# Substitutions in a nanobody against a bacterial HEPN domain-containing protein

Our starting design is a 126-residue nanobody that sits against the helices of a bacterial HEPN domain-containing protein, touching it with all three CDRs and part of the framework.

The target sequence: MNEQLQKYARDTLKVGLAKLPEGHQMIFKRMYSHNNLELPMNDVVDSIECEKLDWAMEQVQRSLGKLR

The starting nanobody: EVQLVESGGGLVQPGGSLRLSCAASGRNITILNSAWFRQAPGQEREFVAGIFFADDYELYADSVRGRFTNSRDNSKNTLYLQMNSLRAEDTAVYYCAAFIRTYGPGGSYSTSRYYWGQGTLVTVSS

Folding the sequences together gives this model.
Amino acid sequence: MNEQLQKYARDTLKVGLAKLPEGHQMIFKRMYSHNNLELPMNDVVDSIECEKLDWAMEQVQRSLGKLR
Amino acid sequence: EVQLVESGGGLVQPGGSLRLSCAASGRNITILNSAWFRQAPGQEREFVAGIFFADDYELYADSVRGRFTNSRDNSKNTLYLQMNSLRAEDTAVYYCAAFIRTYGPGGSYSTSRYYWGQGTLVTVSS
């Protein structure tokens, strides 16, 4: 995944996460913050390893589907 | 296997319009989101427009907002970018990318990843 596509994926994650209930957002943060829960969510998303972006995207997409 | 193929590029005068297409091929696929990127000569590839399929949420680069519109035709697994009021600075190779869920044999599991098209050239010149 090249850098521009990674940026789009991270931007999409940030938008999708903001639509989820706060509890779901906190669960996501616990999964990806490397135990640094003080980080803003946007920084947490920016810190996700490239090879995990597809899985993170799928998790957010599935969570959004369940709310609808 | 999944492939993305862009088409619809060409030569157009300033102020003109073009509609780009991005056709996704493959069996048992679901498009989850998509984006258009462009690359002008000597520049880095830049984001243009995107759509998040779950709620049709749209994203646009500031330079194209109000002029470009995303759309899709689910019956053809095809994504479109309607480009209006074209300017010389819109000249670039346009690429589509799509996040696509595919199902394994038997359909009991799936994988999702981005796929990248090969590009279509848009030239805006008098």
């Amino acid at each position: 995944m090249n850098e521009q596509l990674q940026k789009y994926a991270r931007d999409t994650l940030k938008v999708g996460l903001a639509k989820l209930p706060e509890g779901h957002q906190m669960i996501f943060k616990r999964m990806y913050s490397h135990n640094n829960l003080e980080l803003p969510m946007n920084d947490v998303v920016d810190s996700i390893e490239c090879e995990k972006l597809d899985w993170a995207m799928e998790q957010v997409q599935r969570s959004l589907g369940k709310l609808r | 296997e999944v492939q993305l193929v862009e088409s619809g590029g060409g030569l157009v005068q300033p102020g003109g319009s073009l509609r780009l297409s991005c056709a996704a091929s493959g069996r048992n696929i679901t498009i989850l989101n998509s984006a258009w990127f462009r690359q002008a000569p000597g520049q880095e590839r830049e984001f243009v427009a995107g759509i998040f399929f779950a709620d049709d949420y749209e994203l646009y680069a500031d330079s194209v907002r109000g002029r470009f519109t995303n759309s899709r035709d689910n019956s053809k697994n095809t994504l479109y970018l309607q480009m209006n009021s074209l300017r010389a600075e819109d000249t670039a190779v346009y690429y589509c990318a799509a996040f696509i869920r595919t199902y394994g044999p038997g359909g009991s599991y799936s994988t999702s990843r981005y796929y990248w098209g090969q590009g279509t050239l848009v030239t805006v010149s008098s």

Every structure here is a prediction, and effects on binding are computed from those models, not measured. Numbering runs sequentially along each chain, not by an antibody scheme.

The nanobody's A35, F37, F47 and Y114 gather around target Y8. CDR2 reaches target T12, V15 and L64, while CDR3 covers M57 and pairs its R101 with target E58. Each mutant is built from, and compared with, the best design so far: the incumbent. Substitutions are always in the nanobody.

## S34A and Y57R

In CDR1, S34 makes a backbone hydrogen bond to target Y8; in CDR2, Y57 lies against target V15 and K19. The mutant underperforms in silico and has no reliable pose. Losing the ring's packing may contribute, but the substitutions are not tested separately.

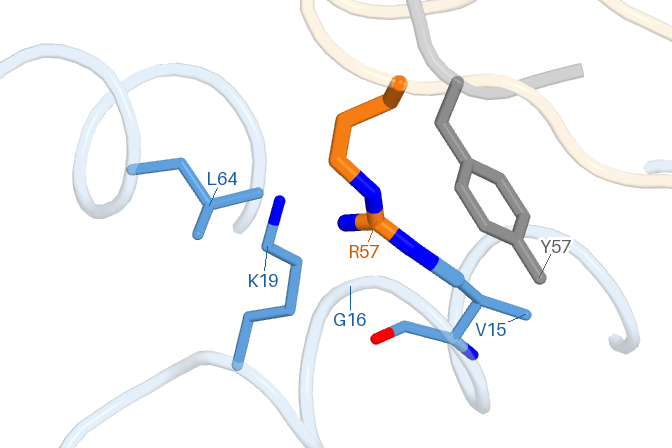
Y57R near target V15 and K19, with the old side chain gray, the new one orange and target residues blue. Each close-up shows one of several predicted models, with close polar atoms joined by dashes; the description keeps to bonds found in a majority of the models.

## F52Q, D55I and Y57R

All three are in CDR2. F52 packs against target T12, Q61 and L64, D55 grazes target R68, and Y57 covers V15 and K19. The modelled interaction gets weaker, and the placement is uncertain. Removing two aromatic rings together may cost too much packing.

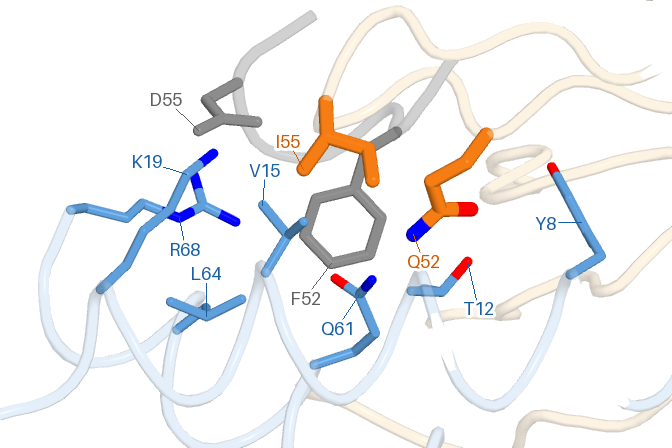
F52Q and D55I among target T12, V15, K19, L64 and R68.

## D55H and R113G

D55 only brushes target R68, as CDR3's R113 does target D54. The pair is predicted to be damaging, with no dependable pose. Such faint contacts explain little, though glycine could loosen the loop.

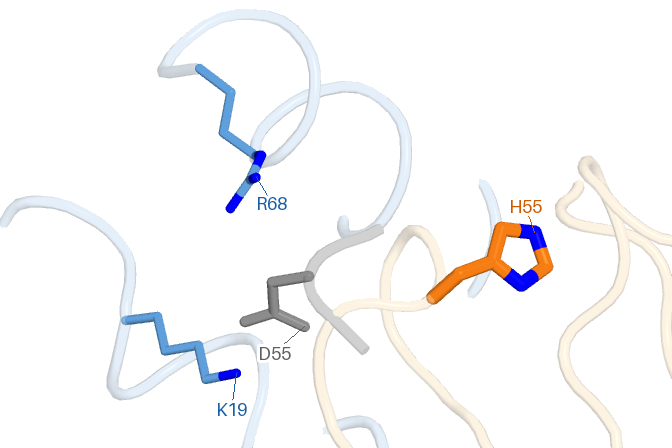
D55H near target K19 and R68, overlaid on the incumbent's pose.

## F52Q and Y57R

Now we replace only the two CDR2 rings, which cover target T12, Q61, L64, V15 and K19. This mutant underperforms in silico and docks ambiguously. Polar side chains may replace that packing poorly in this background.

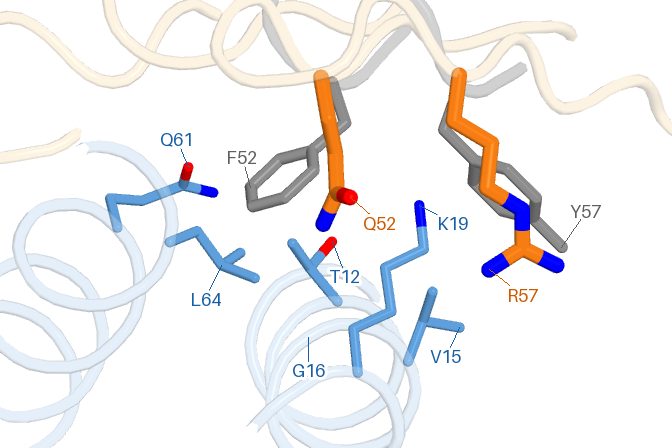
F52Q and Y57R beside target T12, V15, K19, Q61 and L64.

## L32N, N33D and D55N

CDR1's L32 rests on target Q61 and makes a backbone hydrogen bond to it. N33 lightly touches target Y8, T12, M57 and Q61, and D55 skims R68. The modelled interaction weakens and no convincing pose emerges. Lost leucine packing or the new charge could be responsible.

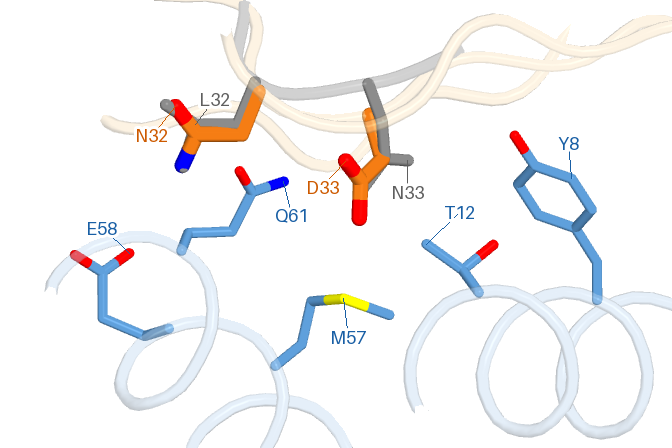
N33D and L32N near target Y8, M57 and Q61, placed on the incumbent's pose.

## L32Y and Y114Q

L32 sits on target Q61, while CDR3's Y114 packs against target L5 and Y8. These substitutions are predicted to be damaging, leaving the pose unresolved. Glutamine may cover that greasy patch poorly, or tyrosine may crowd position 32.

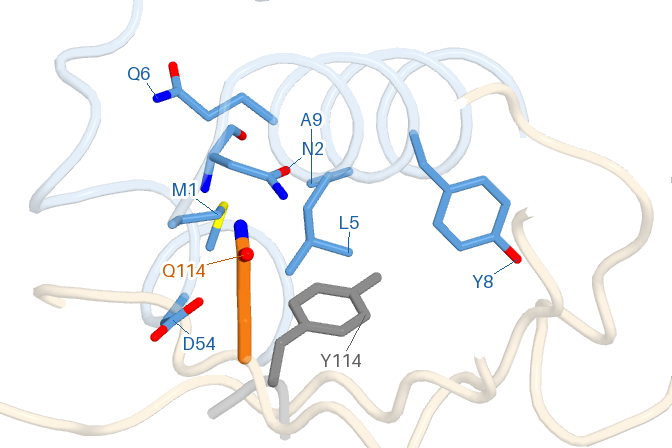
Y114Q near target L5, Y8 and A9, overlaid on the incumbent's pose.

## N28T, F52Q and Y57R

We return to the rings over target T12 and V15, adding a substitution at CDR1's N28, which has no lasting target contact. The mutant outperforms the starting design in silico and becomes the incumbent, carrying all three substitutions forward.

Q52 packs against target Y8 and T12 and hydrogen-bonds to D11, while R57 finds no stable partner. Nanobody N33 gains a hydrogen bond to T12, I51 a backbone hydrogen bond to Y8, and F53 packing on T12. F37 and Y114 leave Y8.

Notice that N28T is all that separates this mutant from the F52Q and Y57R pair, so it makes the difference here. Yet T28 has no persistent contact either; an indirect effect on loop shape is only a guess.

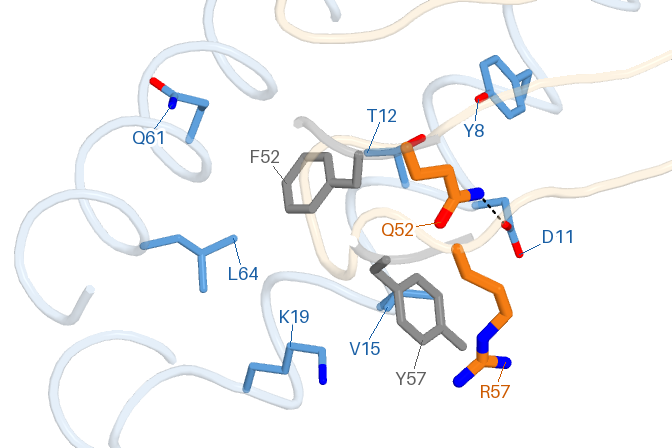
F52Q and Y57R with target Y8, D11, T12 and V15.

## S34A and F53L

S34 keeps its backbone hydrogen bond to target Y8, and CDR2's F53 nestles among target T12, M57, V60, Q61 and L64. The modelled interaction gets much weaker, without a trustworthy pose. Leucine may underfill the ring's space, although its effect is not isolated.

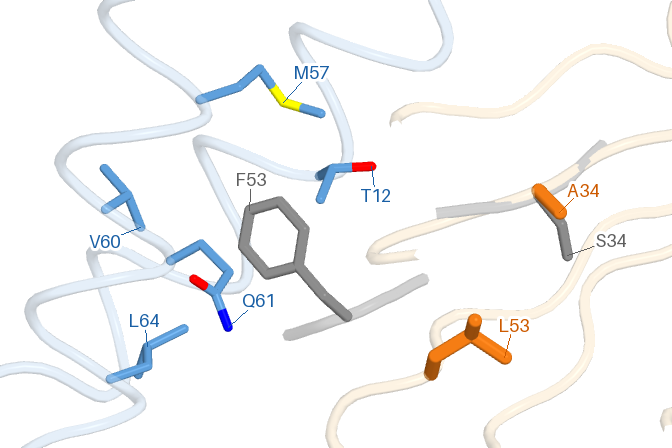
F53L and S34A near target T12, M57, V60 and L64, placed on the incumbent's pose.

## N33T and I51Y

N33 hydrogen-bonds to target T12, and CDR2's I51 makes a backbone hydrogen bond to target Y8. The mutant underperforms badly in silico and has no settled placement. Shorter threonine may miss T12, or bulky tyrosine may shift the backbone.

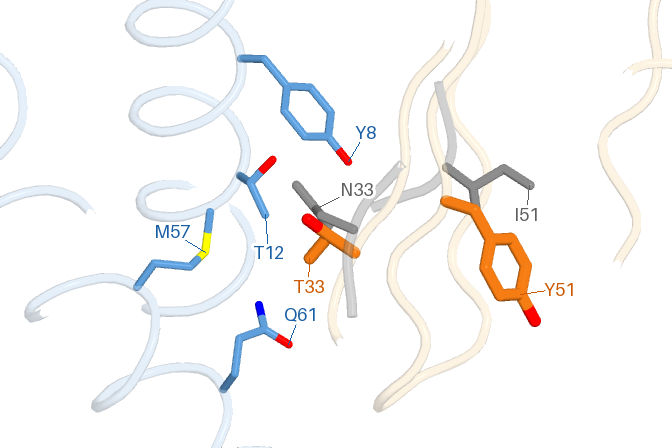
N33T and I51Y near target Y8, T12, M57 and Q61.

## G50S and Y114V

CDR2's G50 just reaches target Y8, while Y114 now packs against target M1, L5 and M57. The prediction is severe damage, with no credible pose. Valine probably cannot span that patch, and serine may crowd a place where glycine fits.

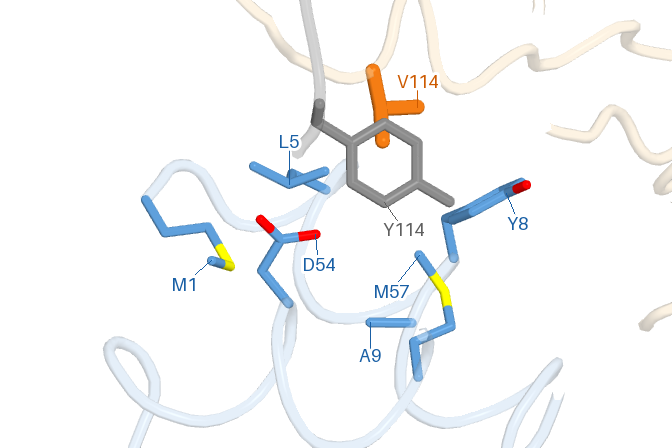
Y114V beside target M1, L5 and M57.

## S34A and D55I

S34 has its backbone hydrogen bond to target Y8, and D55 now grazes target V15 and K19. The modelled interaction gets much stronger, and both substitutions enter the incumbent.

A34 preserves the backbone bond, which needs no serine hydroxyl. I55 packs against target V15, K19 and L64. Nearby, nanobody A54 gains L64, and R57 lies on V15 and forms a salt bridge with D11. N33 loses its bond to T12, Q52 its packing on Y8, and F53 its packing on T12.

Isoleucine plausibly suits valine, leucine and lysine's hydrocarbon stem better than aspartate does. We cannot divide the credit, though, and each substitution has appeared in losing mutants, so context seems to matter.

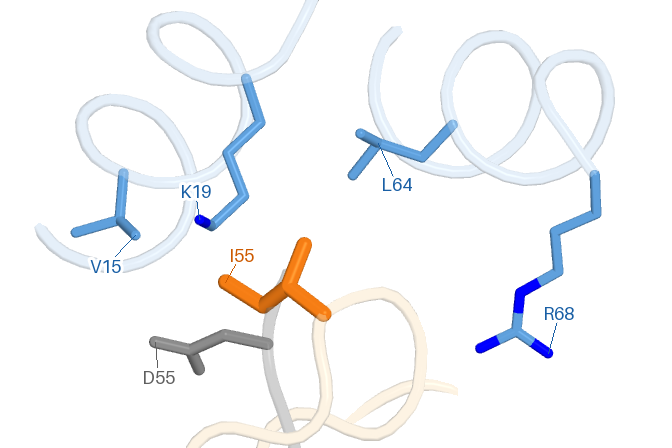
D55I beside target V15, K19 and L64.

## Q52Y and A97G

Q52 now both packs against and hydrogen-bonds to target T12, while CDR3's A97 touches target L5. The mutant falls far below the incumbent in silico, and its pose is unreliable. A ring may no longer fit the rearranged CDR2, and glycine removes the methyl group facing L5.

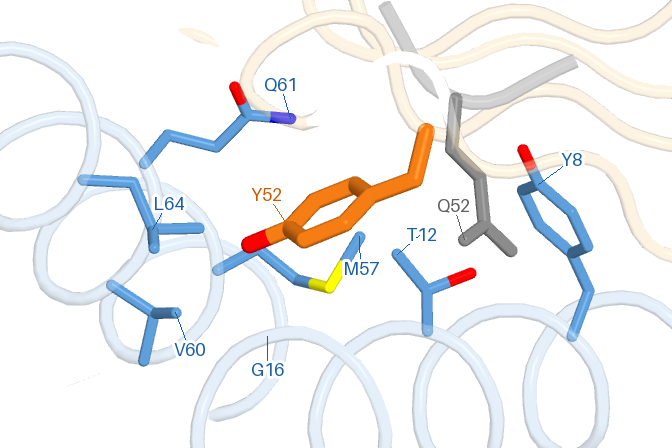
Q52Y among target Y8, T12, Q61 and L64.

## Q52L and R101D

Q52 holds target T12. CDR3's R101 forms a salt bridge with target E58, though it lies near the like-charged R62. These substitutions are predicted to be very damaging, and no clear pose results. Leucine has no side-chain hydrogen bond to offer, and aspartate would likely repel E58.

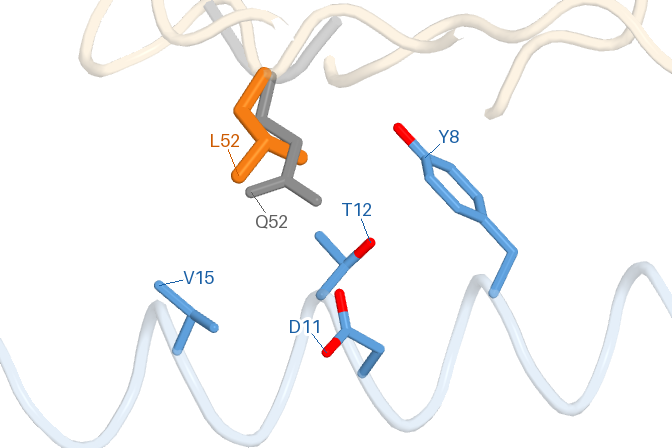
Q52L near target D11, T12 and V15, overlaid on the incumbent's pose.

## N33F, D56L and L59F

N33 brushes target Y8, T12, M57 and Q61. In CDR2, D56 skims target R68 and L59 packs against Y8. The modelled interaction weakens sharply, with the placement in doubt. The new rings may overcrowd the space around Y8.

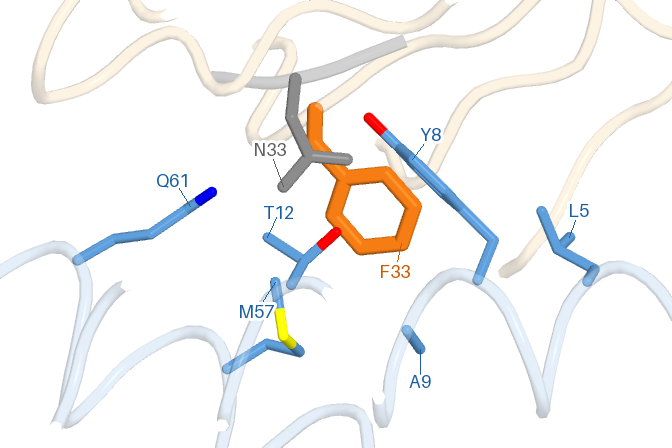
N33F among target Y8, T12, M57 and Q61.

## A34W and A35W

Both CDR1 alanines meet target Y8, A34 through a backbone hydrogen bond and A35 by packing. This mutant underperforms by a wide margin in silico and yields no believable pose. There is probably no room for two tryptophans so close to Y8.

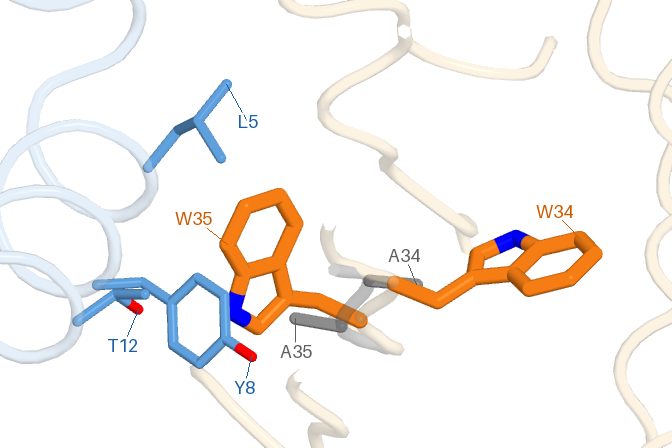
A35W and A34W near target L5, Y8 and T12, placed on the incumbent's pose.

## S110Y and T111S

In CDR3, S110 hydrogen-bonds to target R62, while T111 makes no consistent contact. The pair is predicted to be advantageous, and both are carried into the incumbent.

Neither new residue holds a steady target contact, so the R62 bond is gone. Instead, nanobody Y109 now packs against target W55 and E58. The substitutions may reshape the loop to bring this existing ring into use.

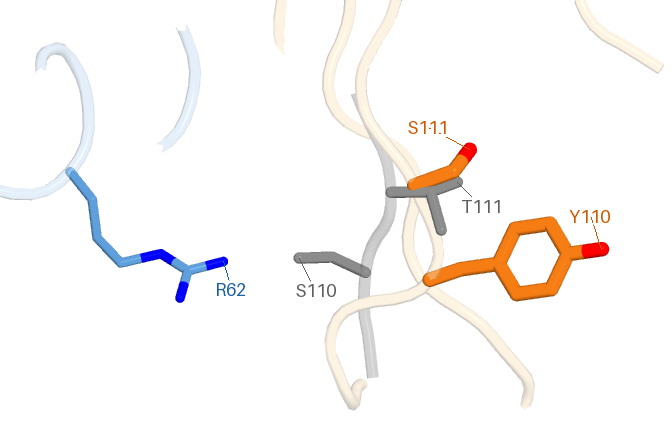
S110Y and T111S near target R62.

## A35P and F99M

A35 packs against target Y8, and CDR3's F99 against target D54, M57 and E58. The modelled interaction gets far weaker, so the incumbent stays.

P35 still touches Y8, and M99 keeps D54 and M57 but not E58. Nanobody N33 gains packing on Y8, while Y110 packs on E58 and hydrogen-bonds to R62. However, A34 loses its backbone bond to Y8, A97 leaves L5, and Y109 leaves W55. Proline may distort the backbone beside A34, and methionine may support CDR3 less well than a ring.

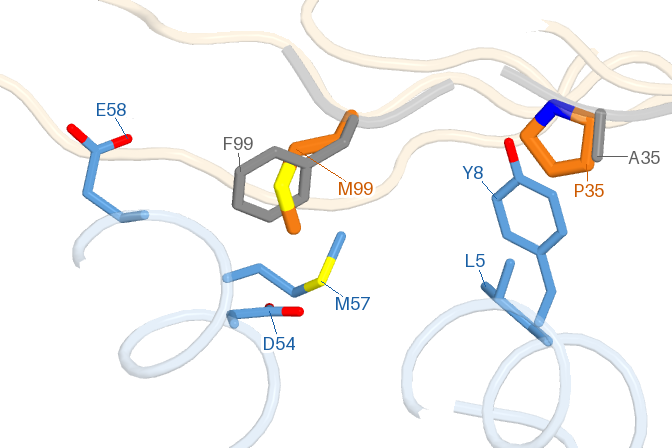
F99M and A35P with target Y8, D54, M57 and E58.

## What this target wants from a binder

The best design carries N28T, S34A, F52Q, D55I, Y57R, S110Y and T111S. It far outperforms the start in silico, with a confidently predicted interface.

Its sequence: EVQLVESGGGLVQPGGSLRLSCAASGRTITILNAAWFRQAPGQEREFVAGIQFAIDRELYADSVRGRFTNSRDNSKNTLYLQMNSLRAEDTAVYYCAAFIRTYGPGGSYYSSRYYWGQGTLVTVSS

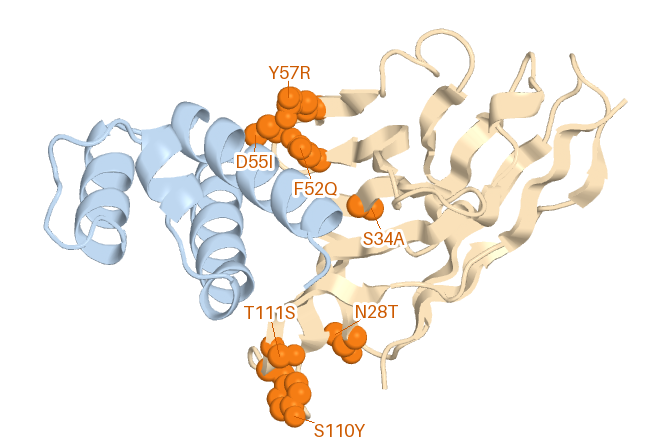
The final complex, with the target pale blue, the nanobody pale orange and side chains that differ from the start as orange spheres.

The predictions favor a close fit around target Y8: backbone hydrogen bonds at nanobody A34 and I51, a small side chain at 35, and packing from F47 and L59. Target L5 is covered by nanobody F37, A97, Y114 and W116, and target Q61 by L32.

In CDR2, the models favor glutamine at 52 to hydrogen-bond with target T12, a hydrophobic isoleucine at 55 against V15, K19 and L64, and arginine at 57 opposite D11. In CDR3, they favor rings at 99 and 114 over target M57 and at 109 over W55, with R101 and S112 engaging E58. Threonine at 28 helps for reasons the contacts do not reveal.

The predictions argue against bulk or proline near target Y8, removing the rings at nanobody 99 or 114, and an acidic residue facing target E58. These preferences come from combined substitutions, so judge each in the company of its neighbors.